Researcher: The target is a DUF2789 domain-containing protein from Gammaproteobacteria: MDTTKANLNTLFEQLGMASDPVSISHFIQGYHLDADTPIEAAGFWSQAQADFLKEGRCSDGEWSEIIDQLDTLLHKN

The starting binder is this nanobody: QLQLVESGGGLVQAGGSMRLSCAASRNIILYIMGWHRQAPGKQRELVAKIAYNGTDYADSVKGRFTISRDNTKNTVYLQMNSLKVEDTAVYYCAARKGTDEWDYWGQGTQVTVSS

A model of the two together, with the target as the first chain:
């Protein structure tokens, strides 16, 4: 895990998911977003998870940066 | 800045209960909030944390302590039940956001459990 980038483990903690590096890698490898699906609209989130992603992406620059990283990773799979 | 101020500590007999409060200077809904403690001669340890979608506890306090928050009051609570002498420590409220570092700390509140 590159410690100089925004910290995905904290995002996974906020989403209530296992946040160790192996668990994060398994999640990213296991899910893919179509190009026209924004991350907060993906069908695999619970409502509470989707709500956090929407609020964090829209209202907080630090969370927006981290959420954009996950969005990129899920789109590139 | 996020400023954090703990309150509610004091002296309590073993088996008793106590509720700690942590007042934040701004909205905390997007922060992970935590309670840490440091007993004399020991390293500071995470006791409980609360995220947007869940809570987690140290094994030594599971079933006895409950972390909660009231986002309308920007306040985090630690309800401590069935207190033991070994729970004696200074308790600190802390916050972090997009990193794994606890960047914001309160000054601490003393909890003393007497037998």
């Amino acid at each position: 895990m590159d410690t100089t980038k925004a910290n995905l483990n904290t995002l996974f903690e906020q989403l209530g998911m296992a946040s160790d590096p192996v668990s994060i890698s398994h999640f990213i490898q296991g899910y893919h977003l179509d190009a026209d699906t924004p991350i907060e609209a993906a069908g695999f989130w619970s409502q509470a998870q989707a709500d956090f992603l929407k609020e964090g992406r829209c209202s907080d620059g630090e969370w927006s940066e981290i959420i954009d990283q996950l969005d990129t990773l899920l789109h590139k799979n | 800045q996020l400023q954090l101020v703990e309150s509610g500590g004091g002296l309590v007999q073993a088996g008793g209960s106590m509720r700690l409060s942590c007042a934040a200077s701004r909205n905390i809904i997007l922060y992970i909030m935590g309670w840490h403690r440091q007993a004399p001669g020991k390293q500071r340890e995470l006791v409980a944390k609360i995220a947007y979608n869940g809570t987690d506890y140290a094994d030594s306090v599971k079933g006895r302590f409950t972390i909660s928050r009231d986002n309308t009051k920007n306040t985090v609570y630690l309800q401590m039940n069935s207190l033991k002498v070994e729970d004696t420590a200074v308790y600190y409220c802390a916050a972090r956001k997009g990193t794994d570092e606890w960047d914001y700390w309160g000054q601490g509140t003393q909890v003393t459990v007497s037998s």

Modeller: All structures and effects on binding described here are computed predictions, not laboratory measurements.

Researcher: Numbering each chain sequentially, and with the start as the reference, what do Tyr31→Thr and Ile32→Gln do in the binder's CDR1?

Modeller: That variant ranks worse. In the reference, binder Tyr31 only grazes target Gln14, while Ile32 rests against the target's Glu13 and Gln14. The variant cannot be placed reliably, so its contacts are unknown, but polar glutamine may be a poor substitute for that nonpolar packing.

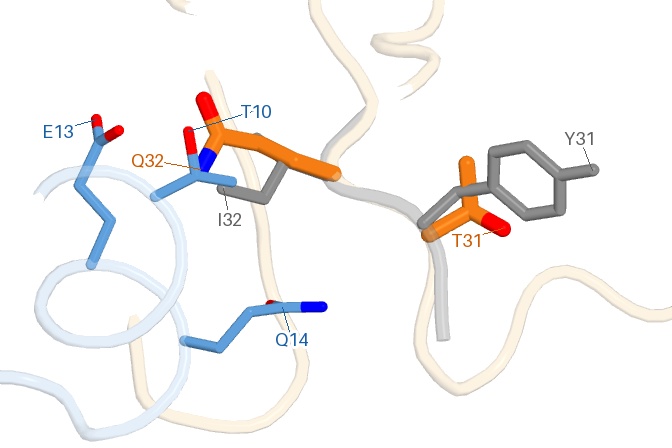
Ile32→Gln and Tyr31→Thr are laid onto the reference pose near target Thr10, Glu13 and Gln14, with old side chains gray, new ones orange and target residues blue. Throughout, dashed lines are the polar contacts of just the one model drawn; a bond that most other predictions lack is treated as absent in the text.

Researcher: What about Leu30→Phe in CDR1 with Thr99→Ser in CDR3?

Modeller: This ranks better and becomes the reference. Leu30 lies against target Phe52, Glu55, Asp60 and Trp63. Phenylalanine keeps these neighbours and adds Gly56 and Ser59, retaining a backbone hydrogen bond to Trp63 but dropping one to Gln14. Ser99 loses threonine's backbone bond to target Thr10. The broader ring plausibly fills a partly aromatic patch better, though neither substitution is tested alone.

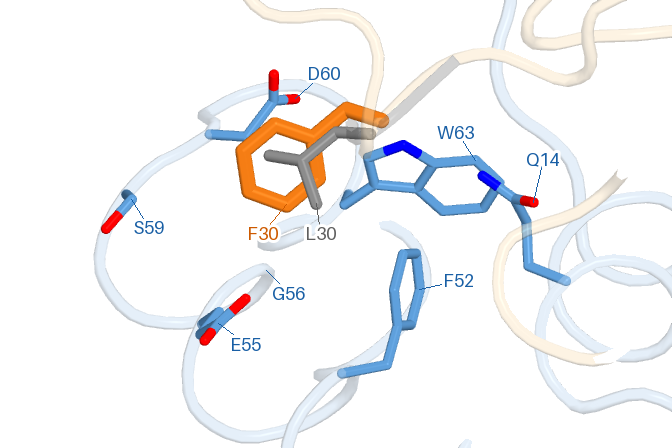
Leu30→Phe is shown with target Phe52, Glu55, Gly56, Ser59, Asp60 and Trp63.

Researcher: How do Tyr31→Glu, Ile32→Asn and, in CDR2, Lys49→Ile fare?

Modeller: They are predicted to weaken binding greatly, and no dependable complex emerges. Isoleucine cannot reproduce the salt bridge from binder Lys49 to target Glu13. Asparagine makes the packing against target Thr10, Glu13 and Gln14 polar, and Glu31 adds negative charge near an acidic surface. Any of these could contribute.

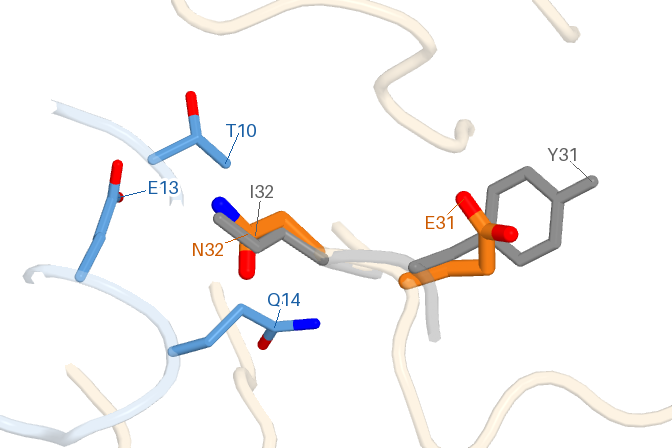
Ile32→Asn and Tyr31→Glu are overlaid on the reference pose beside target Thr10, Glu13 and Gln14.

Researcher: And Phe30→Arg with Ser99→Tyr?

Modeller: The pair ranks far worse, with its position on the target unresolved. Arginine might seem suited to target Glu55 and Asp60, but it removes the ring that meets the target's Phe52 and Trp63. Tyrosine also adds bulk where serine only brushes target Asn7 and Thr10, so the cause may be shared.

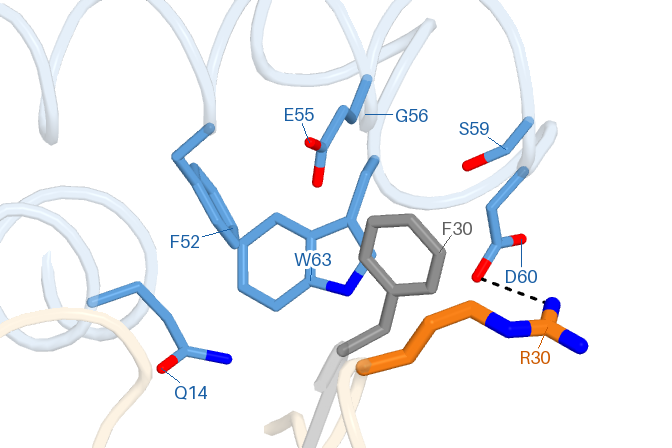
Phe30→Arg appears with target Phe52, Glu55, Asp60 and Trp63.

Researcher: What happens with Tyr52→Thr in CDR2 and Asp103→Arg in CDR3?

Modeller: Predicted binding is much weaker. Binder Tyr52 covers target Gln14, Ala48 and Phe52, whereas Asp103 makes only glancing contact with target Lys5. The new arrangement is uncertain, but threonine is probably too short to cover the same surface.

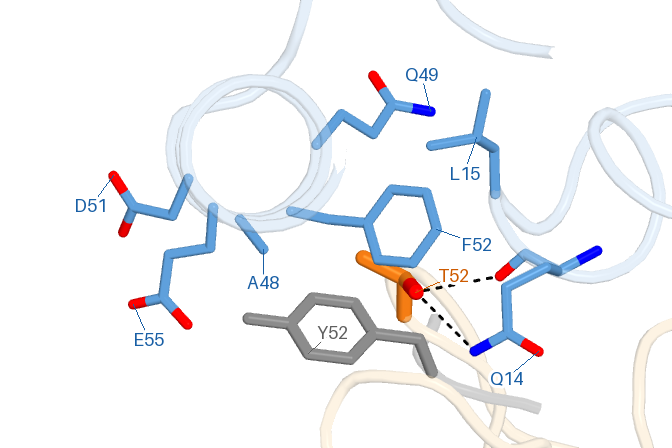
Tyr52→Thr is drawn among target Gln14, Ala48, Asp51 and Phe52.

Researcher: Suppose the binder takes Tyr31→Asn and Lys49→His.

Modeller: It ranks far worse and has no trustworthy placement. Tyr31 hardly engages target Gln14, but Lys49 pairs with target Glu13. Histidine is shorter and mostly uncharged at neutral pH, so loss of that salt bridge is a reasonable suspect. Tyr31 might also help shape its loop.

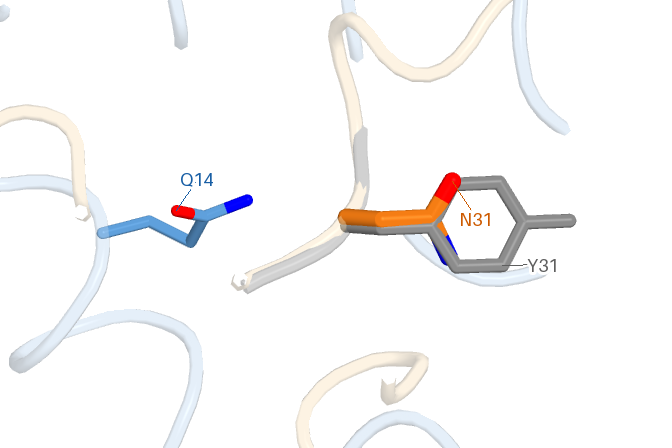
Tyr31→Asn is superimposed on the reference pose next to target Gln14.

Researcher: What comes of Ile29→Leu in CDR1 and Lys97→Glu in CDR3?

Modeller: Binding is predicted to weaken sharply. Ile29 merely skims the target, while Lys97 forms salt bridges with target Asp60 and Glu62. There is no reliable structure to inspect, but reversing the charge would be expected to turn that attraction into repulsion.

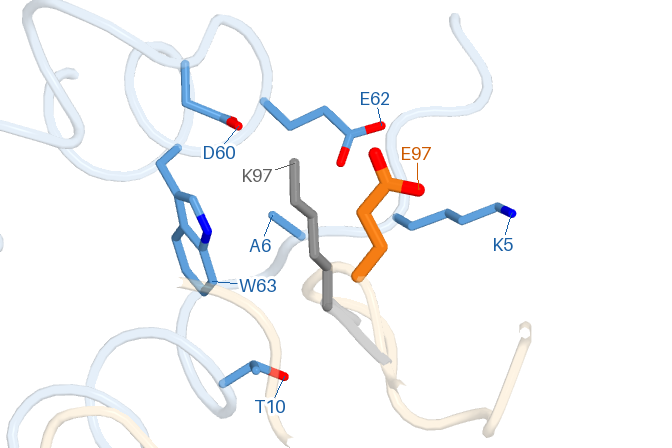
Lys97→Glu is laid onto the reference pose near target Thr10, Asp60, Glu62 and Trp63.

Researcher: How about Ile29→Asp together with Tyr52→Phe?

Modeller: That ranks far worse, without a credible binding geometry. Aspartate puts a negative charge where isoleucine lightly meets target Glu55, which could repel it. At binder position 52, the ring remains and only the hydroxyl goes. Tyrosine's hydrogen bond to target Gln14 uses its backbone, so the contacts show no clear cost for that removal.

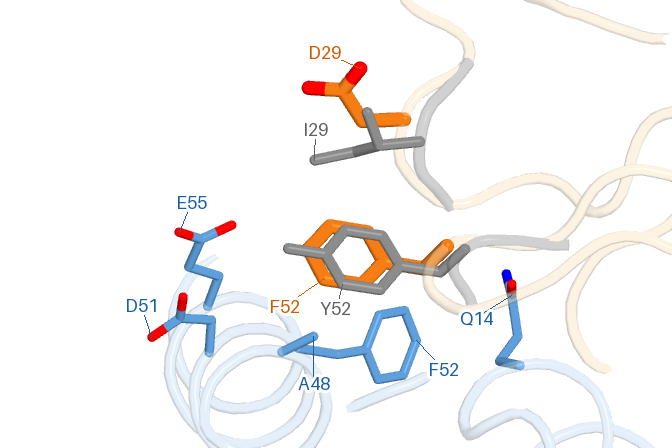
Tyr52→Phe and Ile29→Asp are shown with target Gln14, Ala48, Phe52 and Glu55.

Researcher: And Ile29→Arg with Asn53→Val in CDR2?

Modeller: These are predicted to strengthen binding, and both join the reference. Arg29 turns a marginal contact into a salt bridge with target Glu55. Val53 gives up asparagine's hydrogen bonds to target Leu15 and Gly16, keeps the backbone pairing with Gln14, and nestles against Leu15, Gly16, Ala48 and Gln49. Binder Phe30 also regains its backbone bond to target Gln14. Charge pairing and wider nonpolar contact may both help.

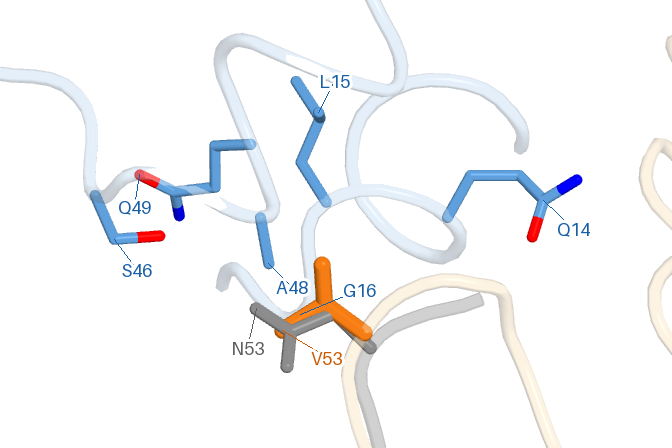
Asn53→Val is pictured with target Gln14, Leu15, Gly16, Ala48 and Gln49.

Researcher: From there, what do Phe30→Val and Ile32→Val do?

Modeller: The variant ranks far worse. Val32 still touches target Glu13 and Gln14, as isoleucine does. Val30, however, reaches only target Trp63, losing the rest of phenylalanine's patch and its backbone hydrogen bonds. That points to position 30, where a small branched side chain seems unable to span the surface.

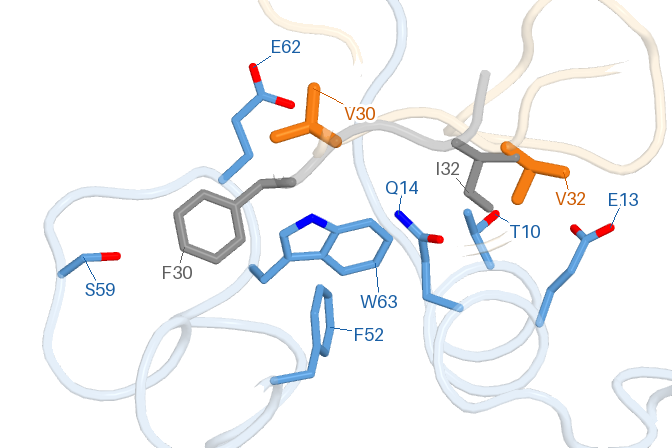
Phe30→Val and Ile32→Val appear beside target Glu13, Gln14, Phe52 and Trp63.

Researcher: What is the effect of Ala51→Asn and Tyr52→Ile in CDR2, plus Asp100→Lys in CDR3?

Modeller: They weaken predicted binding substantially and leave the pose in doubt. In the reference, Ala51 sits against target Gln14, and Tyr52 contacts target Gln14, Asp51 and Phe52 while hydrogen bonding to Glu55. Asparagine may crowd Gln14, and isoleucine offers neither ring nor hydroxyl. Binder Asp100 has no persistent contact to lose.

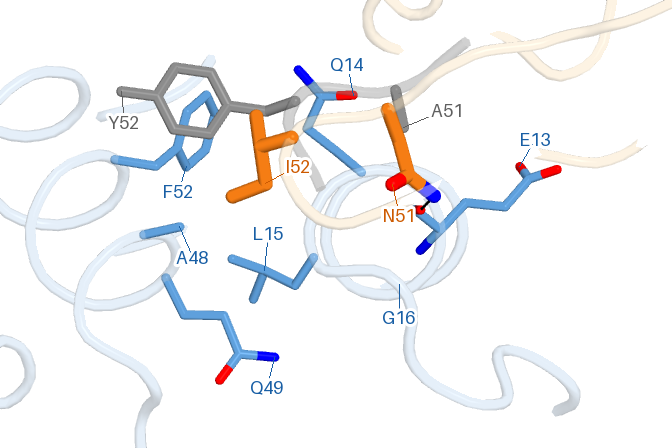
Tyr52→Ile and Ala51→Asn are drawn with target Gln14, Ala48 and Phe52.

Researcher: Where does a variant with Ile32→Tyr, Lys97→His and Gly98→Phe stand?

Modeller: It ranks far worse. In CDR3, Phe98 gains contact with target Thr4, Lys5, Ala6, Glu62 and Trp63, but His97 lacks lysine's salt bridge to target Asp60. Tyr32 keeps target Glu13 and loses Gln14. Meanwhile, the bridge from binder Lys49 to target Glu13 breaks, and binder Asp100 approaches that like charge. The added bulk appears to disturb the surrounding interface.

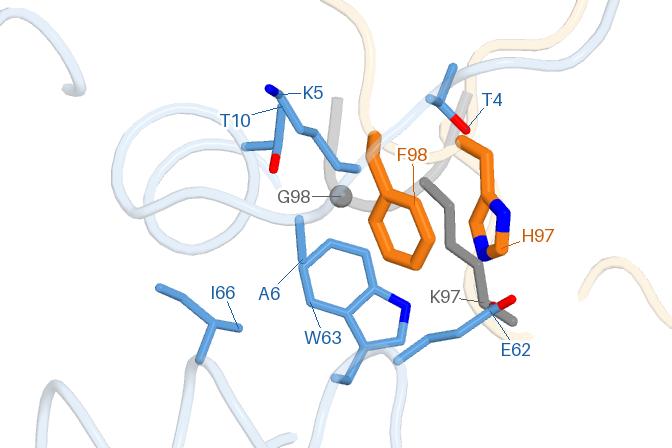
Gly98→Phe and Lys97→His are shown near target Thr4, Lys5, Ala6, Glu62 and Trp63.

Researcher: What about Phe30→Ser, Ile32→Lys and Ser99→Glu?

Modeller: Much weaker binding is predicted, with no settled pose. Serine is too small to replace the ring against target Phe52 and Trp63. Lys32 could in principle pair with target Glu13, but it sacrifices a compact nonpolar contact. Glu99 brings an acid to a position whose backbone bonds to target Thr10. Their effects cannot be separated.

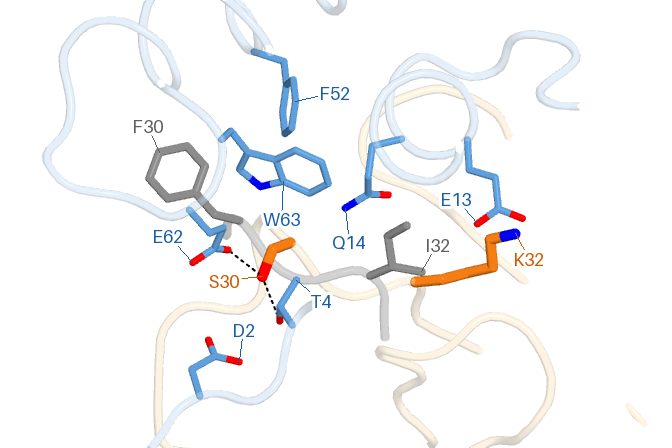
Phe30→Ser and Ile32→Lys are pictured with target Glu13, Gln14, Phe52 and Trp63.

Researcher: And Phe30→Leu with Ile32→Glu?

Modeller: This ranks far worse, and its contacts cannot be assigned with confidence. Leucine at position 30 does reach target Phe52 and Trp63 in the starting design, so suspicion falls more on Glu32, which would replace nonpolar packing with a negative charge beside target Glu13.

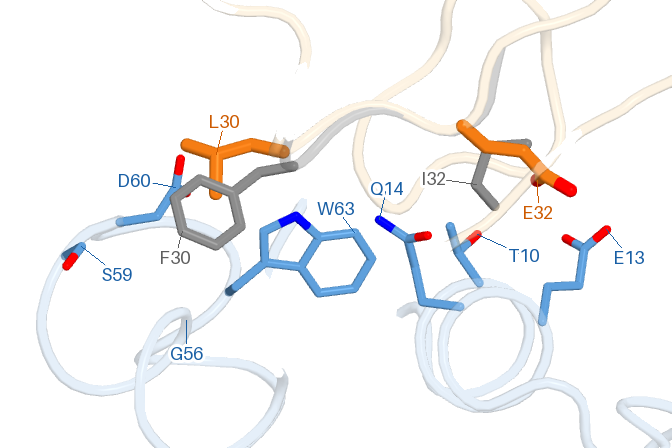
Phe30→Leu and Ile32→Glu are overlaid on the reference pose with target Glu13, Gln14, Asp60 and Trp63.

Researcher: How do Phe30→Gln and, in CDR3, Arg96→His compare with the reference?

Modeller: They are predicted to weaken binding. Gln30 preserves the backbone hydrogen bonds to target Gln14 and Trp63, but its packing shrinks to Trp63 alone. His96 leans on target Thr10 in place of arginine's salt bridge to Glu13. Keeping the backbone bonds apparently does not make up for these side-chain losses.

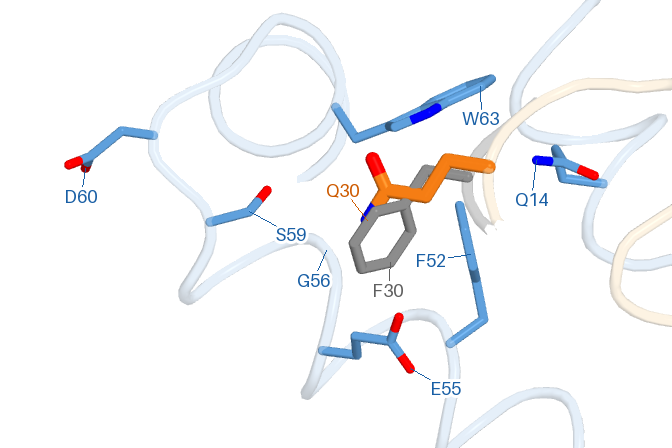
Phe30→Gln is displayed with target Gln14, Phe52, Glu55 and Trp63.

Researcher: What follows from Tyr52→Trp, Lys97→His and Gly98→Tyr?

Modeller: The variant ranks better, and all three substitutions carry forward. Trp52 keeps contact with target Gln14, Asp51 and Phe52, trades the hydrogen bond to Glu55 for packing, and bonds to the backbone of Ala48, presumably through its ring NH. Tyr98 exchanges glycine's backbone bond to target Asn7 for one to Thr10, and lies against Glu62, Trp63 and Ile66. His97 holds target Asp60 by a hydrogen bond instead of a salt bridge.

The added aromatic surface may explain the gain, though no substitution is isolated. His97 and a ring at position 98 also occur in the poorly ranked Tyr32 variant, so the accompanying changes seem to matter.

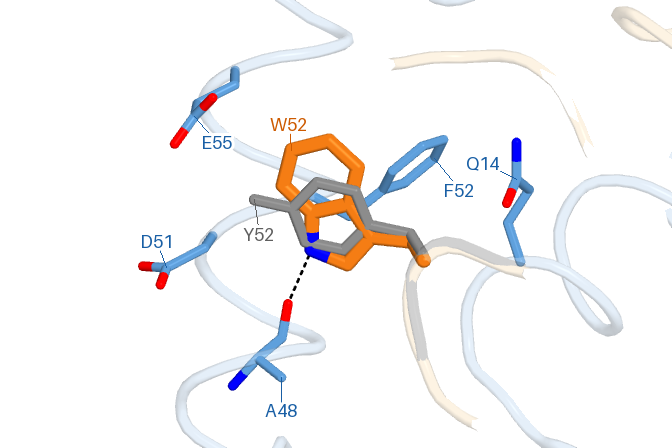
Tyr52→Trp is shown among target Gln14, Ala48, Asp51, Phe52 and Glu55.

Researcher: What do Val53→Ser, Tyr98→Trp and Ser99→Arg do to that reference?

Modeller: They make it rank worse. Ser53 adds a hydrogen bond to the backbone of target Gln14 but loses valine's contact with Gly16, Ala48 and Gln49, and binder Ala51 no longer rests on target Gln14. Trp98 keeps tyrosine's partners and adds target Asn7, while Arg99 retains the backbone bond to target Thr10. The visible losses cluster in CDR2, making it the likelier source.

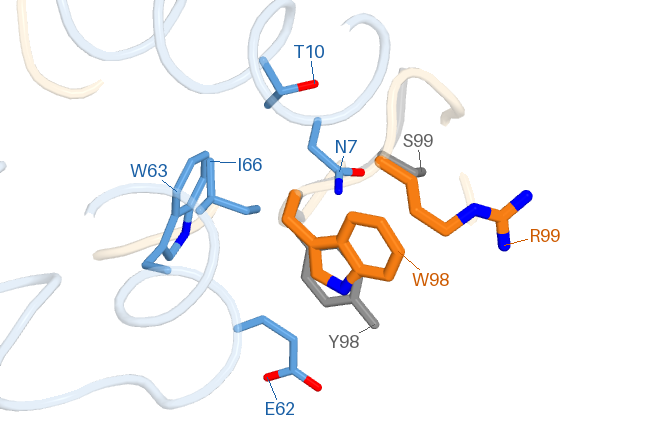
Tyr98→Trp and Ser99→Arg appear with target Asn7, Thr10, Glu62, Trp63 and Ile66.

Researcher: And Arg29→Ser, Phe30→Tyr and Ile32→Leu?

Modeller: Together they are predicted to weaken binding greatly. Ser29 loses the salt bridge to target Glu55. Tyr30 keeps only target Phe52 and the backbone bond to Gln14, perhaps because its hydroxyl fits poorly. Leu32 still meets target Gln14 and adds Glu13, but binder His97 loses its bond to target Asp60.

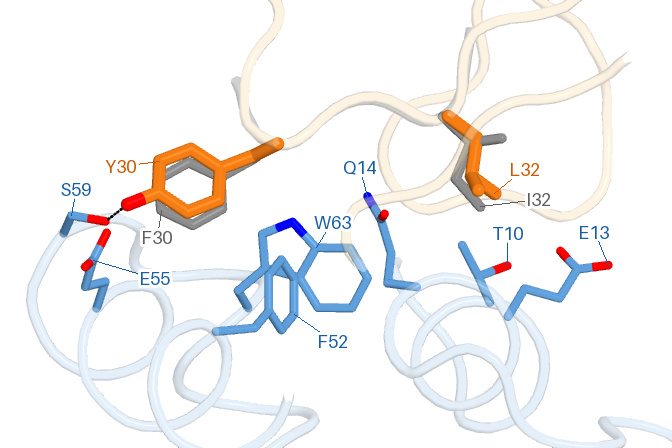
Phe30→Tyr and Ile32→Leu are drawn beside target Glu13, Gln14, Phe52 and Trp63.

Researcher: Which design ranks best overall?

Modeller: The one combining Ile29→Arg, Leu30→Phe, Tyr52→Trp, Asn53→Val, Lys97→His, Gly98→Tyr and Thr99→Ser. It ranks far better than the start, and its predicted interface is moderately confident. Its sequence is: QLQLVESGGGLVQAGGSMRLSCAASRNIRFYIMGWHRQAPGKQRELVAKIAWVGTDYADSVKGRFTISRDNTKNTVYLQMNSLKVEDTAVYYCAARHYSDEWDYWGQGTQVTVSS

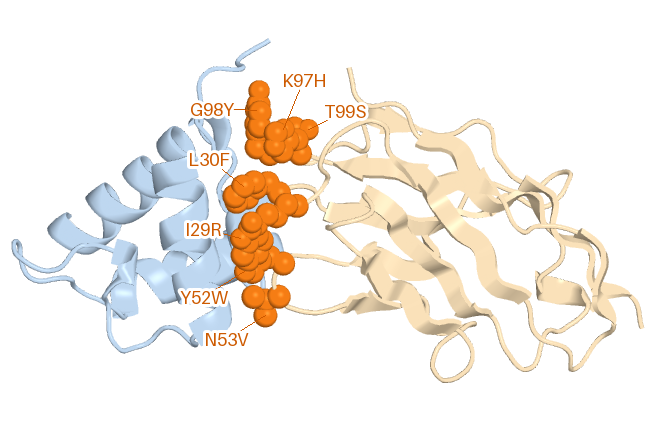
The whole final complex shows the target in pale blue and the binder in pale orange, with side chains that differ from the start as orange spheres.

Researcher: What does this target want from a binder?

Modeller: The predictions favor aromatic packing supported by positive charges, although the evidence comes from combined substitutions. Binder Phe30 spans the patch from target Phe52 to Trp63, binder Trp52 covers target Gln14, Asp51 and Phe52, and binder Tyr98 meets target Glu62, Trp63 and Ile66. The binder's compact, nonpolar Ile32, Ala51 and Val53 surround target Gln14, which also hydrogen bonds to the binder's backbone.

The target's acids are best matched by binder Arg29 for Glu55, binder Lys49 and Arg96 for Glu13, and histidine or lysine at binder position 97 for Asp60.

On the binder, the predictions argue against smaller or more polar residues at 30, losing the ring at 52, removing the positive charges at 49 and 96, and introducing acids at 29, 31, 32, 97 or 99. They also favor leaving Tyr31 and Ile32 in place, since every variant that replaces either ranks worse.